# Editing a minibinder against a bacterial four helix bundle protein

The target is a four helix bundle protein from bacteria.

Target sequence: MKRAARSTTQNIAEGFGRFHYRENIQFCRISRGSLFELIDDLICSVDEGFINQENYQVGRNKISNALALLNGYISYLNRCLTENK

Starting minibinder: SARTSIRHLQFVIEQIKRGHGPSEEVLYLTRIVVAIIDVIAKTELEERVYEVAKDLEQRIKRAARESSSEEEFRERARRIADEAEERLREVQ

Predicted complex (target, then binder):
């Protein structure tokens, strides 16, 4: 009689749902670390005169957008993992 | 680096081929990966990987919009991912 919770039941029944969320969370955390390293690279590049402030700002804006998407997805995946156990 | 861009694109391709998430989640993951690859793209090779990723995103977006069911989306998305994988191999 408890078949009405199909989305949660399908994730548990397949087992793949929990592995999928954990794998994606780990991927996202590694990617976030890489983005922070790119910020450091941008700062060094400006300091060494390889790029100007305008190009720095372009790169910084792209990184900020990617971080926003990434953090939102991590939050979503963590909630999914908690709800599905 | 180009290795990082390729790794990110390969990850989303593999996730699509596994077929585990709803179409909305697949598109969101693809957008994230494209955004990350955009940040990285500096060299000629990295720019070519970005173009493959952008094409993948556009085709997944179209599939999500046009499919009448999640099953249809999965079938289309798998074919799209297979083609992206081949293109990724070709640009290396």
């Amino acid at each position: 009689m408890k078949r009405a919770a199909r989305s949660t039941t399908q994730n548990i029944a397949e087992g793949f749902g929990r592995f999928h969320y954990r794998e994606n969370i780990q991927f996202c955390r590694i990617s976030r670390g890489s983005l922070f390293e790119l910020i450091d690279d941008l700062i060094c590049s400006v300091d060494e005169g390889f790029i100007n402030q305008e190009n720095y700002q372009v790169g910084r804006n792209k990184i900020s957008n990617a971080l926003a998407l990434l953090n939102g997805y991590i939050s979503y995946l963590n909630r999914c993992l908690t709800e599905n156990k | 680096s180009a290795r990082t861009s390729i790794r990110h694109l390969q990850f989303v391709i593999e996730q699509i081929k596994r077929g585990h998430g709803p179409s909305e989640e697949v598109l969101y993951l693809t957008r994230i990966v494209v955004a990350i690859i955009d940040v990285i793209a500096k060299t000629e090779l990295e720019e070519r990987v970005y173009e493959v990723a952008k094409d993948l995103e556009q085709r997944i977006k179209r599939a999500a919009r046009e499919s009448s069911s999640e099953e249809e989306f999965r079938e289309r998305a798998r074919r799209i991912a297979d083609e992206a994988e081949e293109r990724l191999r070709e640009v290396q």

All structures and outcomes here are computed predictions, not experimental measurements.

## 1. What do H8L and E25G do together?

In the binder's first helix, H8 rests against target F27 and hydrogen bonds to S31. In its second helix, E25 lies against target Y73 and Y76 and hydrogen bonds to the target's H20 and Y73.

The double edit ranks far lower than its parent, the starting design, and the model finds no reliable placement for it. Both edits remove hydrogen-bonding groups, and glycine can loosen a helix, so either or both could be responsible.

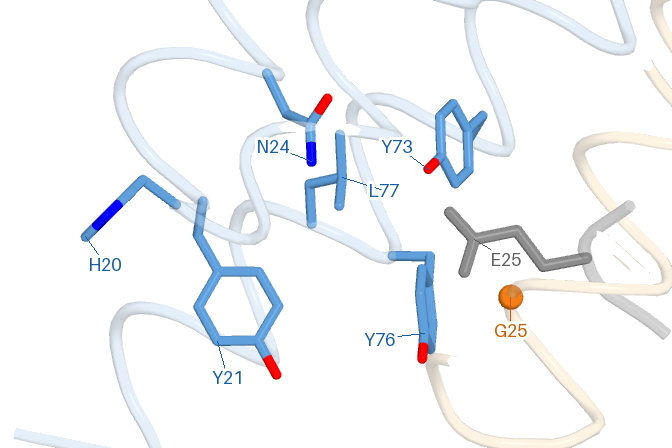
E25G near target H20, Y73 and Y76, with the old side chain in gray, the new one in orange and target residues in blue. Only one of the repeated predictions is pictured each time, with dashes for its possible hydrogen bonds; some don't hold up in repeat predictions, and the text doesn't count them.

## 2. How does A41P affect a loop?

Binder A41 sits just past the second helix and has no lasting contact with the target.

The edit is predicted to be neutral, so the parent stays. Proline also keeps clear of the target, although binder V33 loses touch with target F27. The loop seems able to accommodate proline's restricted backbone.

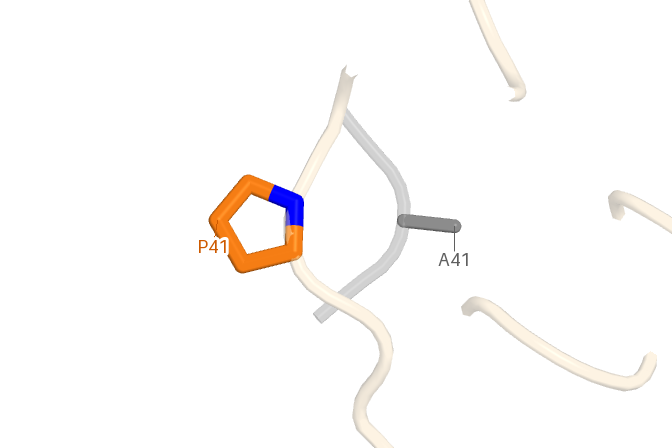
A41P, with no target residue close enough to draw.

## 3. What happens when D38Q swaps an acid for an amide?

D38, in the binder's second helix, lies against target K62 and forms a salt bridge with it.

Predicted binding is weaker, and the edit is dropped. Q38 finds no steady partner, and binder E25 loses its hydrogen bond to target H20. A neutral amide probably cannot replace the attraction between carboxylate and lysine.

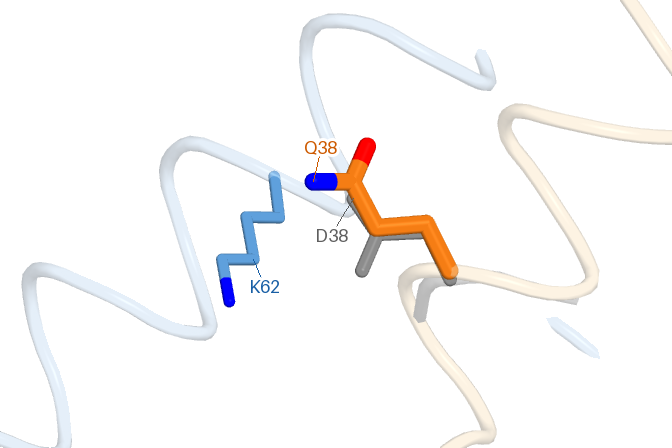
D38Q beside target K62.

## 4. What does L29F change next to a tyrosine?

Binder L29, in the second helix, sits against target Y73. Phenylalanine keeps the position hydrophobic and makes it aromatic.

This design is much less likely to bind, by the model. F29 still meets Y73, but neighboring binder Y28 loses both its packing and its backbone hydrogen bond with target L69, and binder E25 no longer bonds to target H20. The larger ring may push its neighbors out of position.

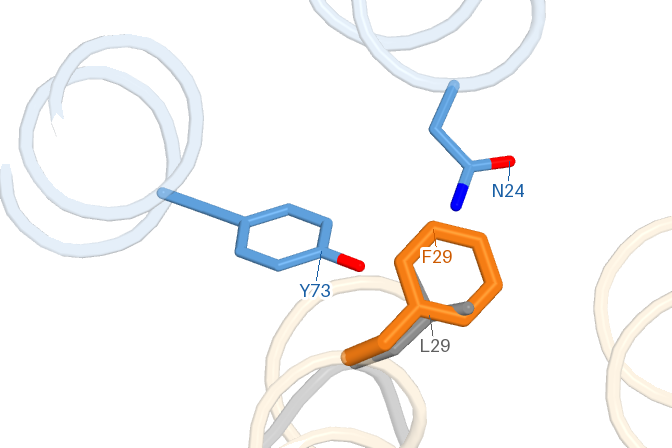
L29F with target N24 and Y73.

## 5. Does the change of shape in I36L matter?

I36, in the binder's second helix, only grazes target S31, L35, A66 and L70. Leucine has the same atoms but branches one carbon farther from the backbone.

The design ranks higher and becomes the parent. L36 settles against target F27, S31 and L35, while binder H8 gives up its hydrogen bond to S31. Moving the branch outward appears to bring the methyl groups onto a surface that isoleucine hardly reaches.

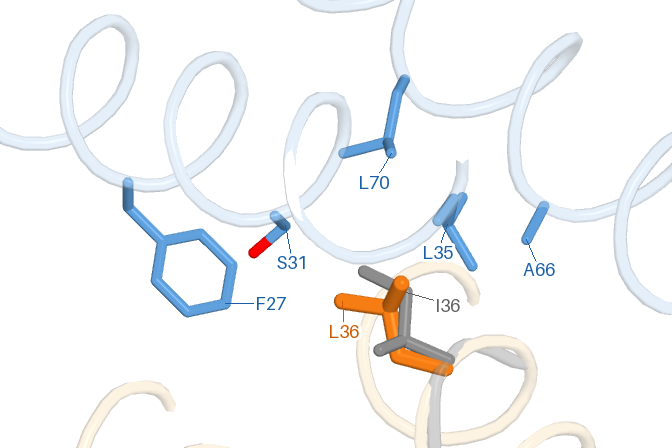
I36L among target F27, S31, L35, A66 and L70.

## 6. What follows when A35M lengthens a side chain?

Binder A35, also in the second helix, places its methyl group against target A66.

The predicted effect is strongly negative, and the model cannot settle on a bound arrangement. That leaves no new contacts to inspect, but facing alanines suggest a close approach between helices, with too little room for methionine.

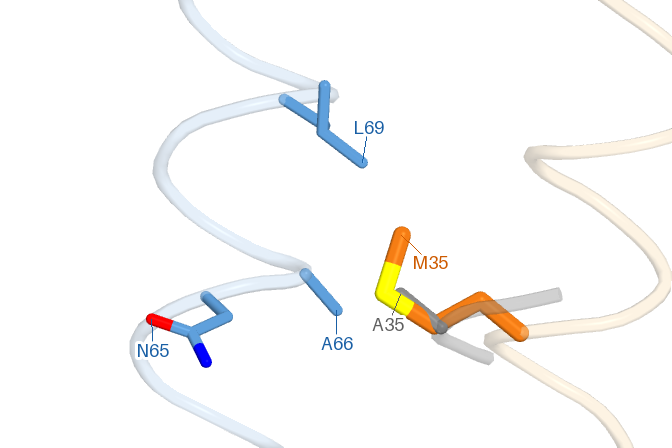
A35M opposite target N65, A66 and L69.

## 7. How does R18F fare in the first helix?

Binder R18 forms a salt bridge with target E23. The edit exchanges its positive charge for an aromatic ring.

Predicted binding is much weaker. F18 merely brushes target F16, and binder E14 now lies close to the like-charged E23. The likely cost is a lost attraction plus some new repulsion, with little packing in return.

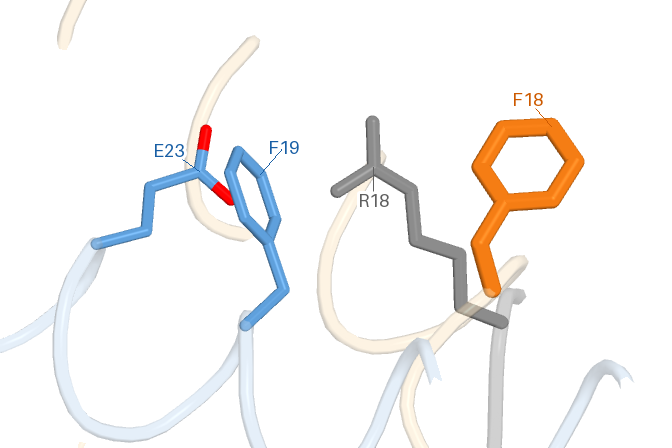
R18F near target F19 and E23.

## 8. What does R31F do at the edge of the interface?

R31, in the binder's second helix, makes only glancing contact with target L69.

The edit is predicted to be highly deleterious. F31 engages L69 no more closely. Binder E25 trades a hydrogen bond to target Y76 for one to Y73, binder H8 regains its bond to target S31, and binder L29 loses contact with target F27. These mixed changes do not explain so large a drop.

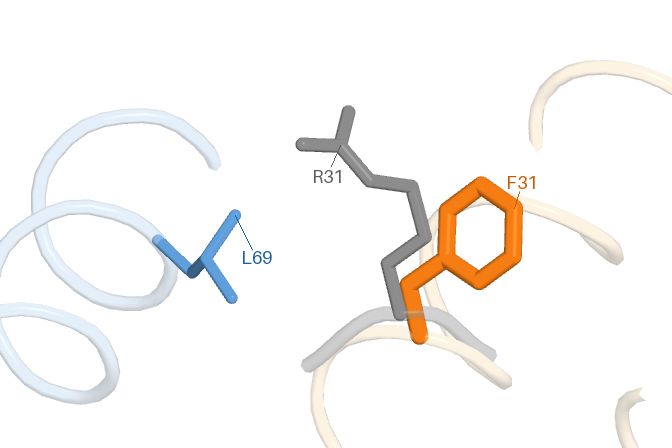
R31F beside target L69.

## 9. What comes of pairing F11L with L36F?

Binder F11, in the first helix, covers target E23, N24 and F27, while binder L36 touches target F27, S31 and L35. Together the edits move an aromatic ring from one helix to the other.

The pair ranks far below the parent. L11 keeps only target F27, and F36 only target L35. The binder shifts, and its Q15 and R18 lose their polar links to target E23. Each site may need its own side-chain shape, though this trial cannot separate the edits.

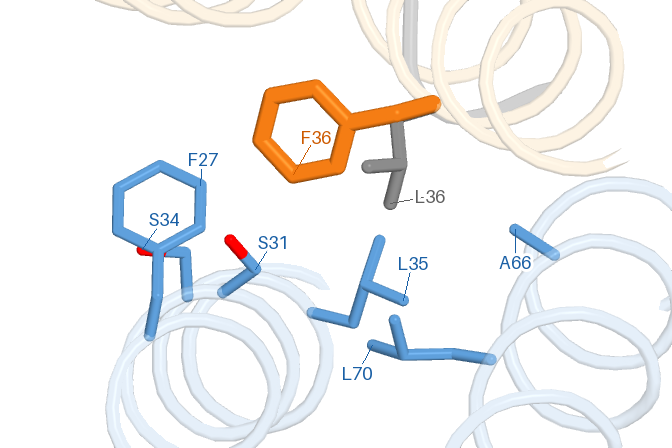
L36F among target F27, S31, L35, A66 and L70.

## 10. How does D38Q behave with L36 in place?

The parent now carries I36L, and its D38 still lies against target K62 in a salt bridge.

Here the predicted effect is strongly negative, a larger drop than in trial 3. Q38 makes only faint contact with the lysine. Losses on both parents point to the charge pair as important, although the contacts do not explain the difference in size.

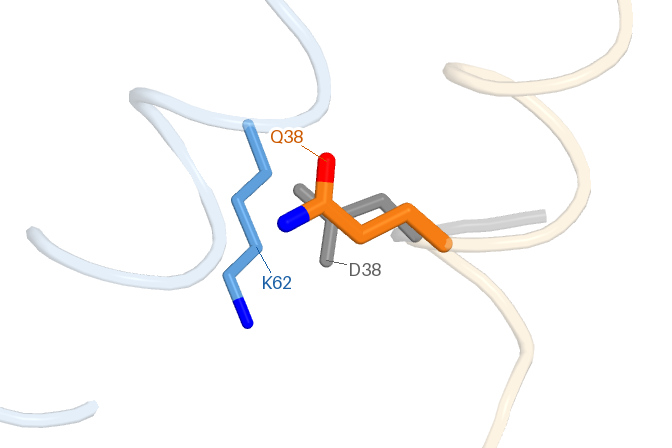
D38Q with target K62.

## 11. What is the effect of H8Q?

In this parent, binder H8 leans on target F27 without a hydrogen bond to S31. Glutamine replaces its ring with a flexible, neutral amide.

By the model, the design is more likely to bind, and H8Q is carried forward. Q8 keeps the F27 contact. Binder E25 gains a hydrogen bond to target Y73, while binder Q15 loses one to target E23 and binder L29 and V33 leave F27. An amide may suit this spot better, but the contacts give no clear reason.

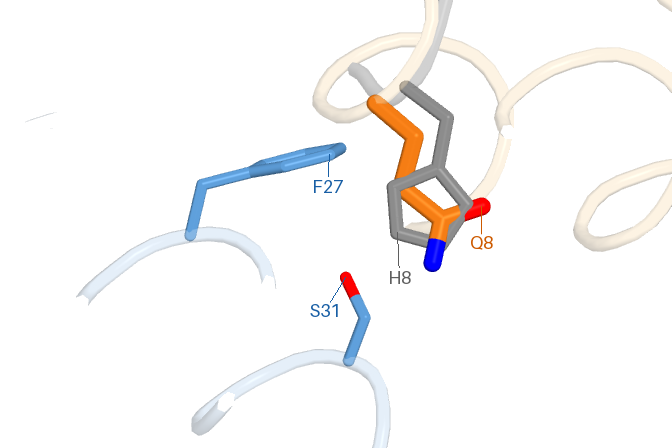
H8Q near target F27 and S31.

## 12. Where do F11T and Q15L take the design?

These positions sit a turn apart on the binder's first helix. F11 spans target E23, N24 and F27, and Q15 hydrogen bonds to target H20.

Predicted binding is far weaker than the parent's. T11 reaches only F27, and L15 rests against E23 without the old hydrogen bond. Binder Q8 and L36 also lose touch with target F27. The smaller side chain at 11 and the missing amide at 15 are both plausible causes.

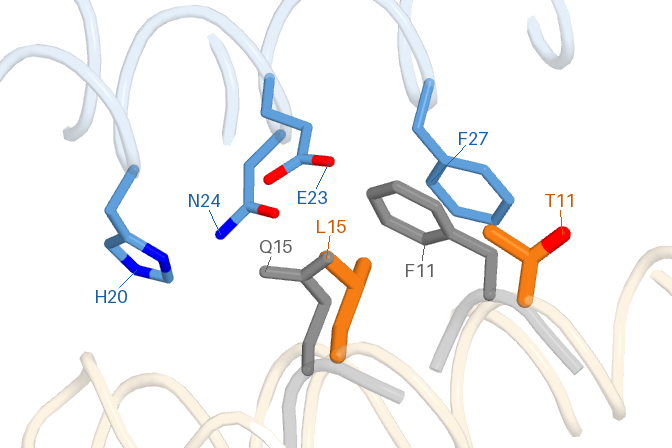
F11T and Q15L with target H20, E23, N24 and F27.

## 13. What happens with Q15G and R18Y?

Both edits alter polar contacts from the binder's first helix: Q15's hydrogen bond to target H20, and R18's salt bridge to target E23.

The combination is predicted to be strongly deleterious. Neither new residue holds on to the target, and the binder's own H20, in the following loop, separates from target F16 and H20. This end of the helix seems to lose its anchoring, though each edit's share is unknown.

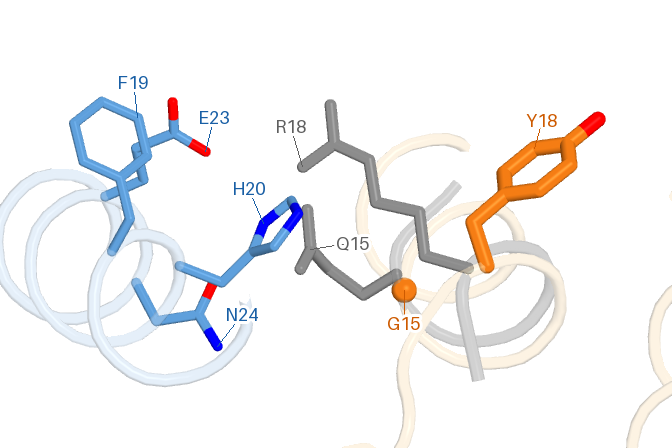
Q15G and R18Y near target F19, H20, E23 and N24.

## 14. Does the charge added by Q8E matter?

Binder Q8 lies against target F27. Glutamate has nearly the same shape but carries a negative charge.

The design ranks far lower. E8 still touches F27, so the contacts alone do not account for the result. One possibility is that a carboxylate pays heavily for shedding water beside an aromatic ring that offers it no positive partner.

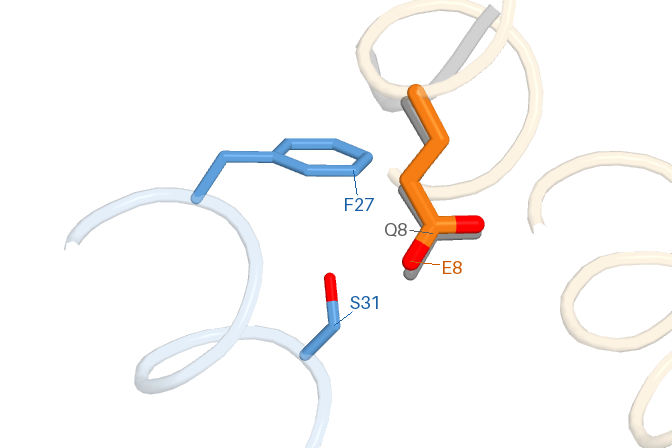
Q8E beside target F27 and S31.

## 15. What do L27E and A41P do away from the interface?

Neither binder L27, in the second helix, nor A41, in the loop beyond it, makes regular contact with the target.

The predicted effect is positive, and both edits enter the parent. The new residues also stay off the target, but binder Q15 recovers its hydrogen bond to target E23. The benefit is presumably indirect, perhaps through the binder's shape or surface charge. A41P alone is neutral on the earlier parent in trial 2, but without a trial of L27E alone, the credit belongs to the pair.

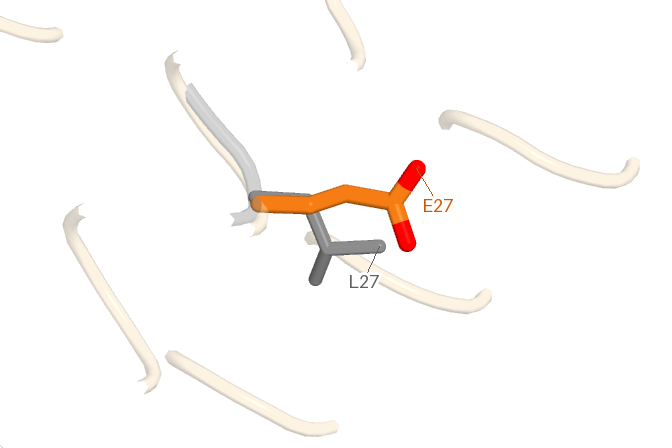
L27E, with no target residue near enough to show.

## 16. How does the interface respond to I32W?

I32, in the binder's second helix, nestles against target L69, L70 and Y73. Tryptophan presents a much larger hydrophobic surface.

The model makes this design far less likely to bind. W32 keeps target L69 and L70 and reaches F27 and C28, but leaves Y73. Binder F11 and Q15 lose their contacts with target E23, and binder L36 loses target F27. The bulky ring probably wedges into a space that is already well filled.

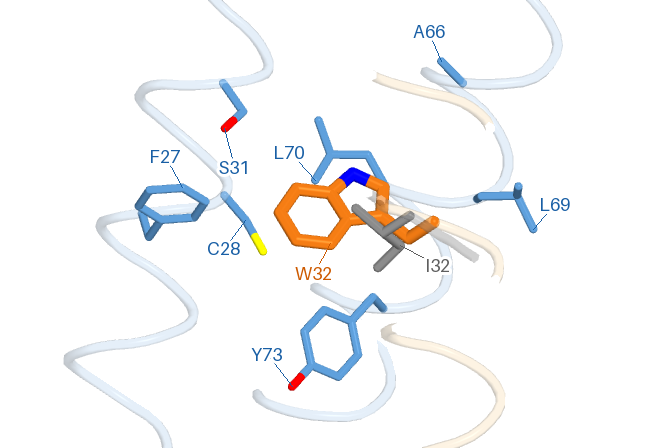
I32W among target F27, C28, L69, L70 and Y73.

## 17. What if Q8F puts one ring beside another?

Binder Q8 contacts target F27, so this edit brings two phenylalanines together.

Predicted binding is weaker, and the parent keeps its glutamine. F8 touches target S31 as well as F27, so lost contact is not the explanation. The site may favor a neutral polar group over a bulky ring.

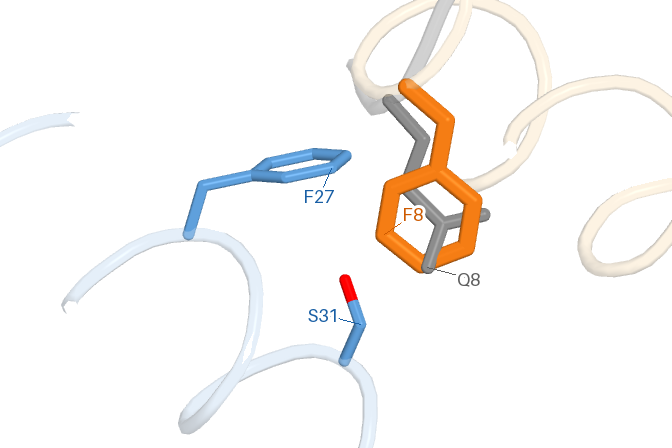
Q8F with target F27 and S31.

## 18. What does F11L do on its own?

Binder F11 lies across target E23, N24 and F27. Unlike in trial 9, binder L36 is left unchanged.

The single edit ranks far lower than the parent. L11 retains F27 but no longer reaches E23 or N24, just like threonine in trial 12. Hydrophobicity alone seems insufficient here, and the broad, flat ring is probably what spans the patch.

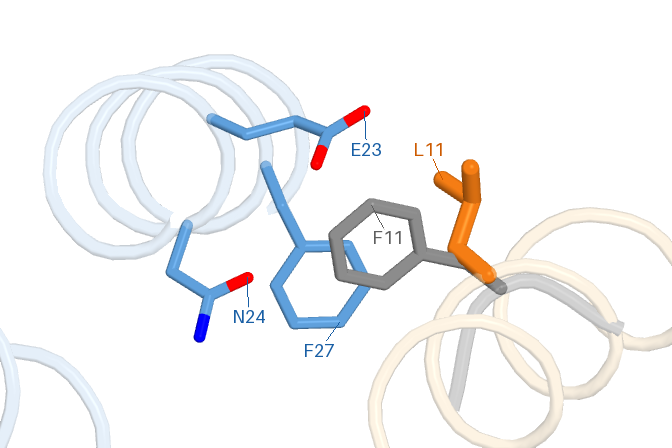
F11L against target E23, N24 and F27.

## 19. Does the shorter amide of Q8N make a difference?

Binder Q8 rests on target F27, and asparagine offers the same amide on a side chain one carbon shorter.

The design ranks about level with the parent, which is kept. N8 still meets F27, although binder I32 loses contact with target L70. Set beside histidine, glutamate and phenylalanine, this suggests that a neutral amide matters more than its exact reach.

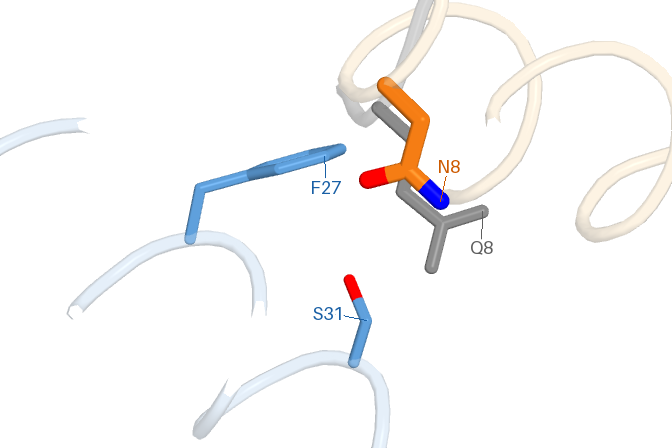
Q8N near target F27 and S31.

## The final design

The best design carries H8Q, L27E, I36L and A41P. It ranks far higher than the starting design, and its interface is predicted with confidence.

Final sequence: SARTSIRQLQFVIEQIKRGHGPSEEVEYLTRIVVALIDVIPKTELEERVYEVAKDLEQRIKRAARESSSEEEFRERARRIADEAEERLREVQ

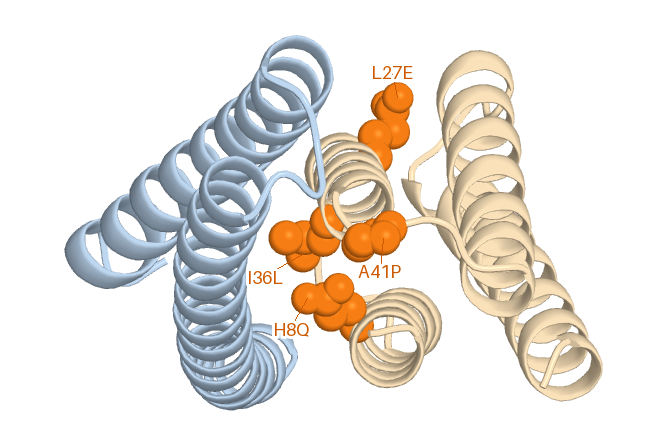
The final complex, with the target in pale blue, the binder in pale orange and side chains that differ from the start as orange spheres.

## What this target wants from a binder

The predictions favor a closely fitted hydrophobic center on the binder's second helix. Binder L29 meets target Y73, I32 meets target L69, L70 and Y73, and the small A35 faces target A66. At binder position 36, leucine is preferred to isoleucine against target F27, S31 and L35. On the first helix, the model favors phenylalanine at 11 and a neutral amide, glutamine or asparagine, at 8.

Around this center, the predictions favor complementary charges: binder R18 for target E23, and binder D38 for target K62. Binder Q15 hydrogen bonds to target H20, E23 and N24, and binder E25 to target H20, Y73 and Y76, though both are only edited alongside other positions. Binder H20, Y28, V39 and I40 also touch the target but remain untested. Off the interface, E27 and P41 are favored as a pair.

The model disfavors extra bulk at binder positions 29, 32 and 35, a smaller side chain at 11, phenylalanine at 8 or 31, a negative charge at 8, and the loss of either salt bridge.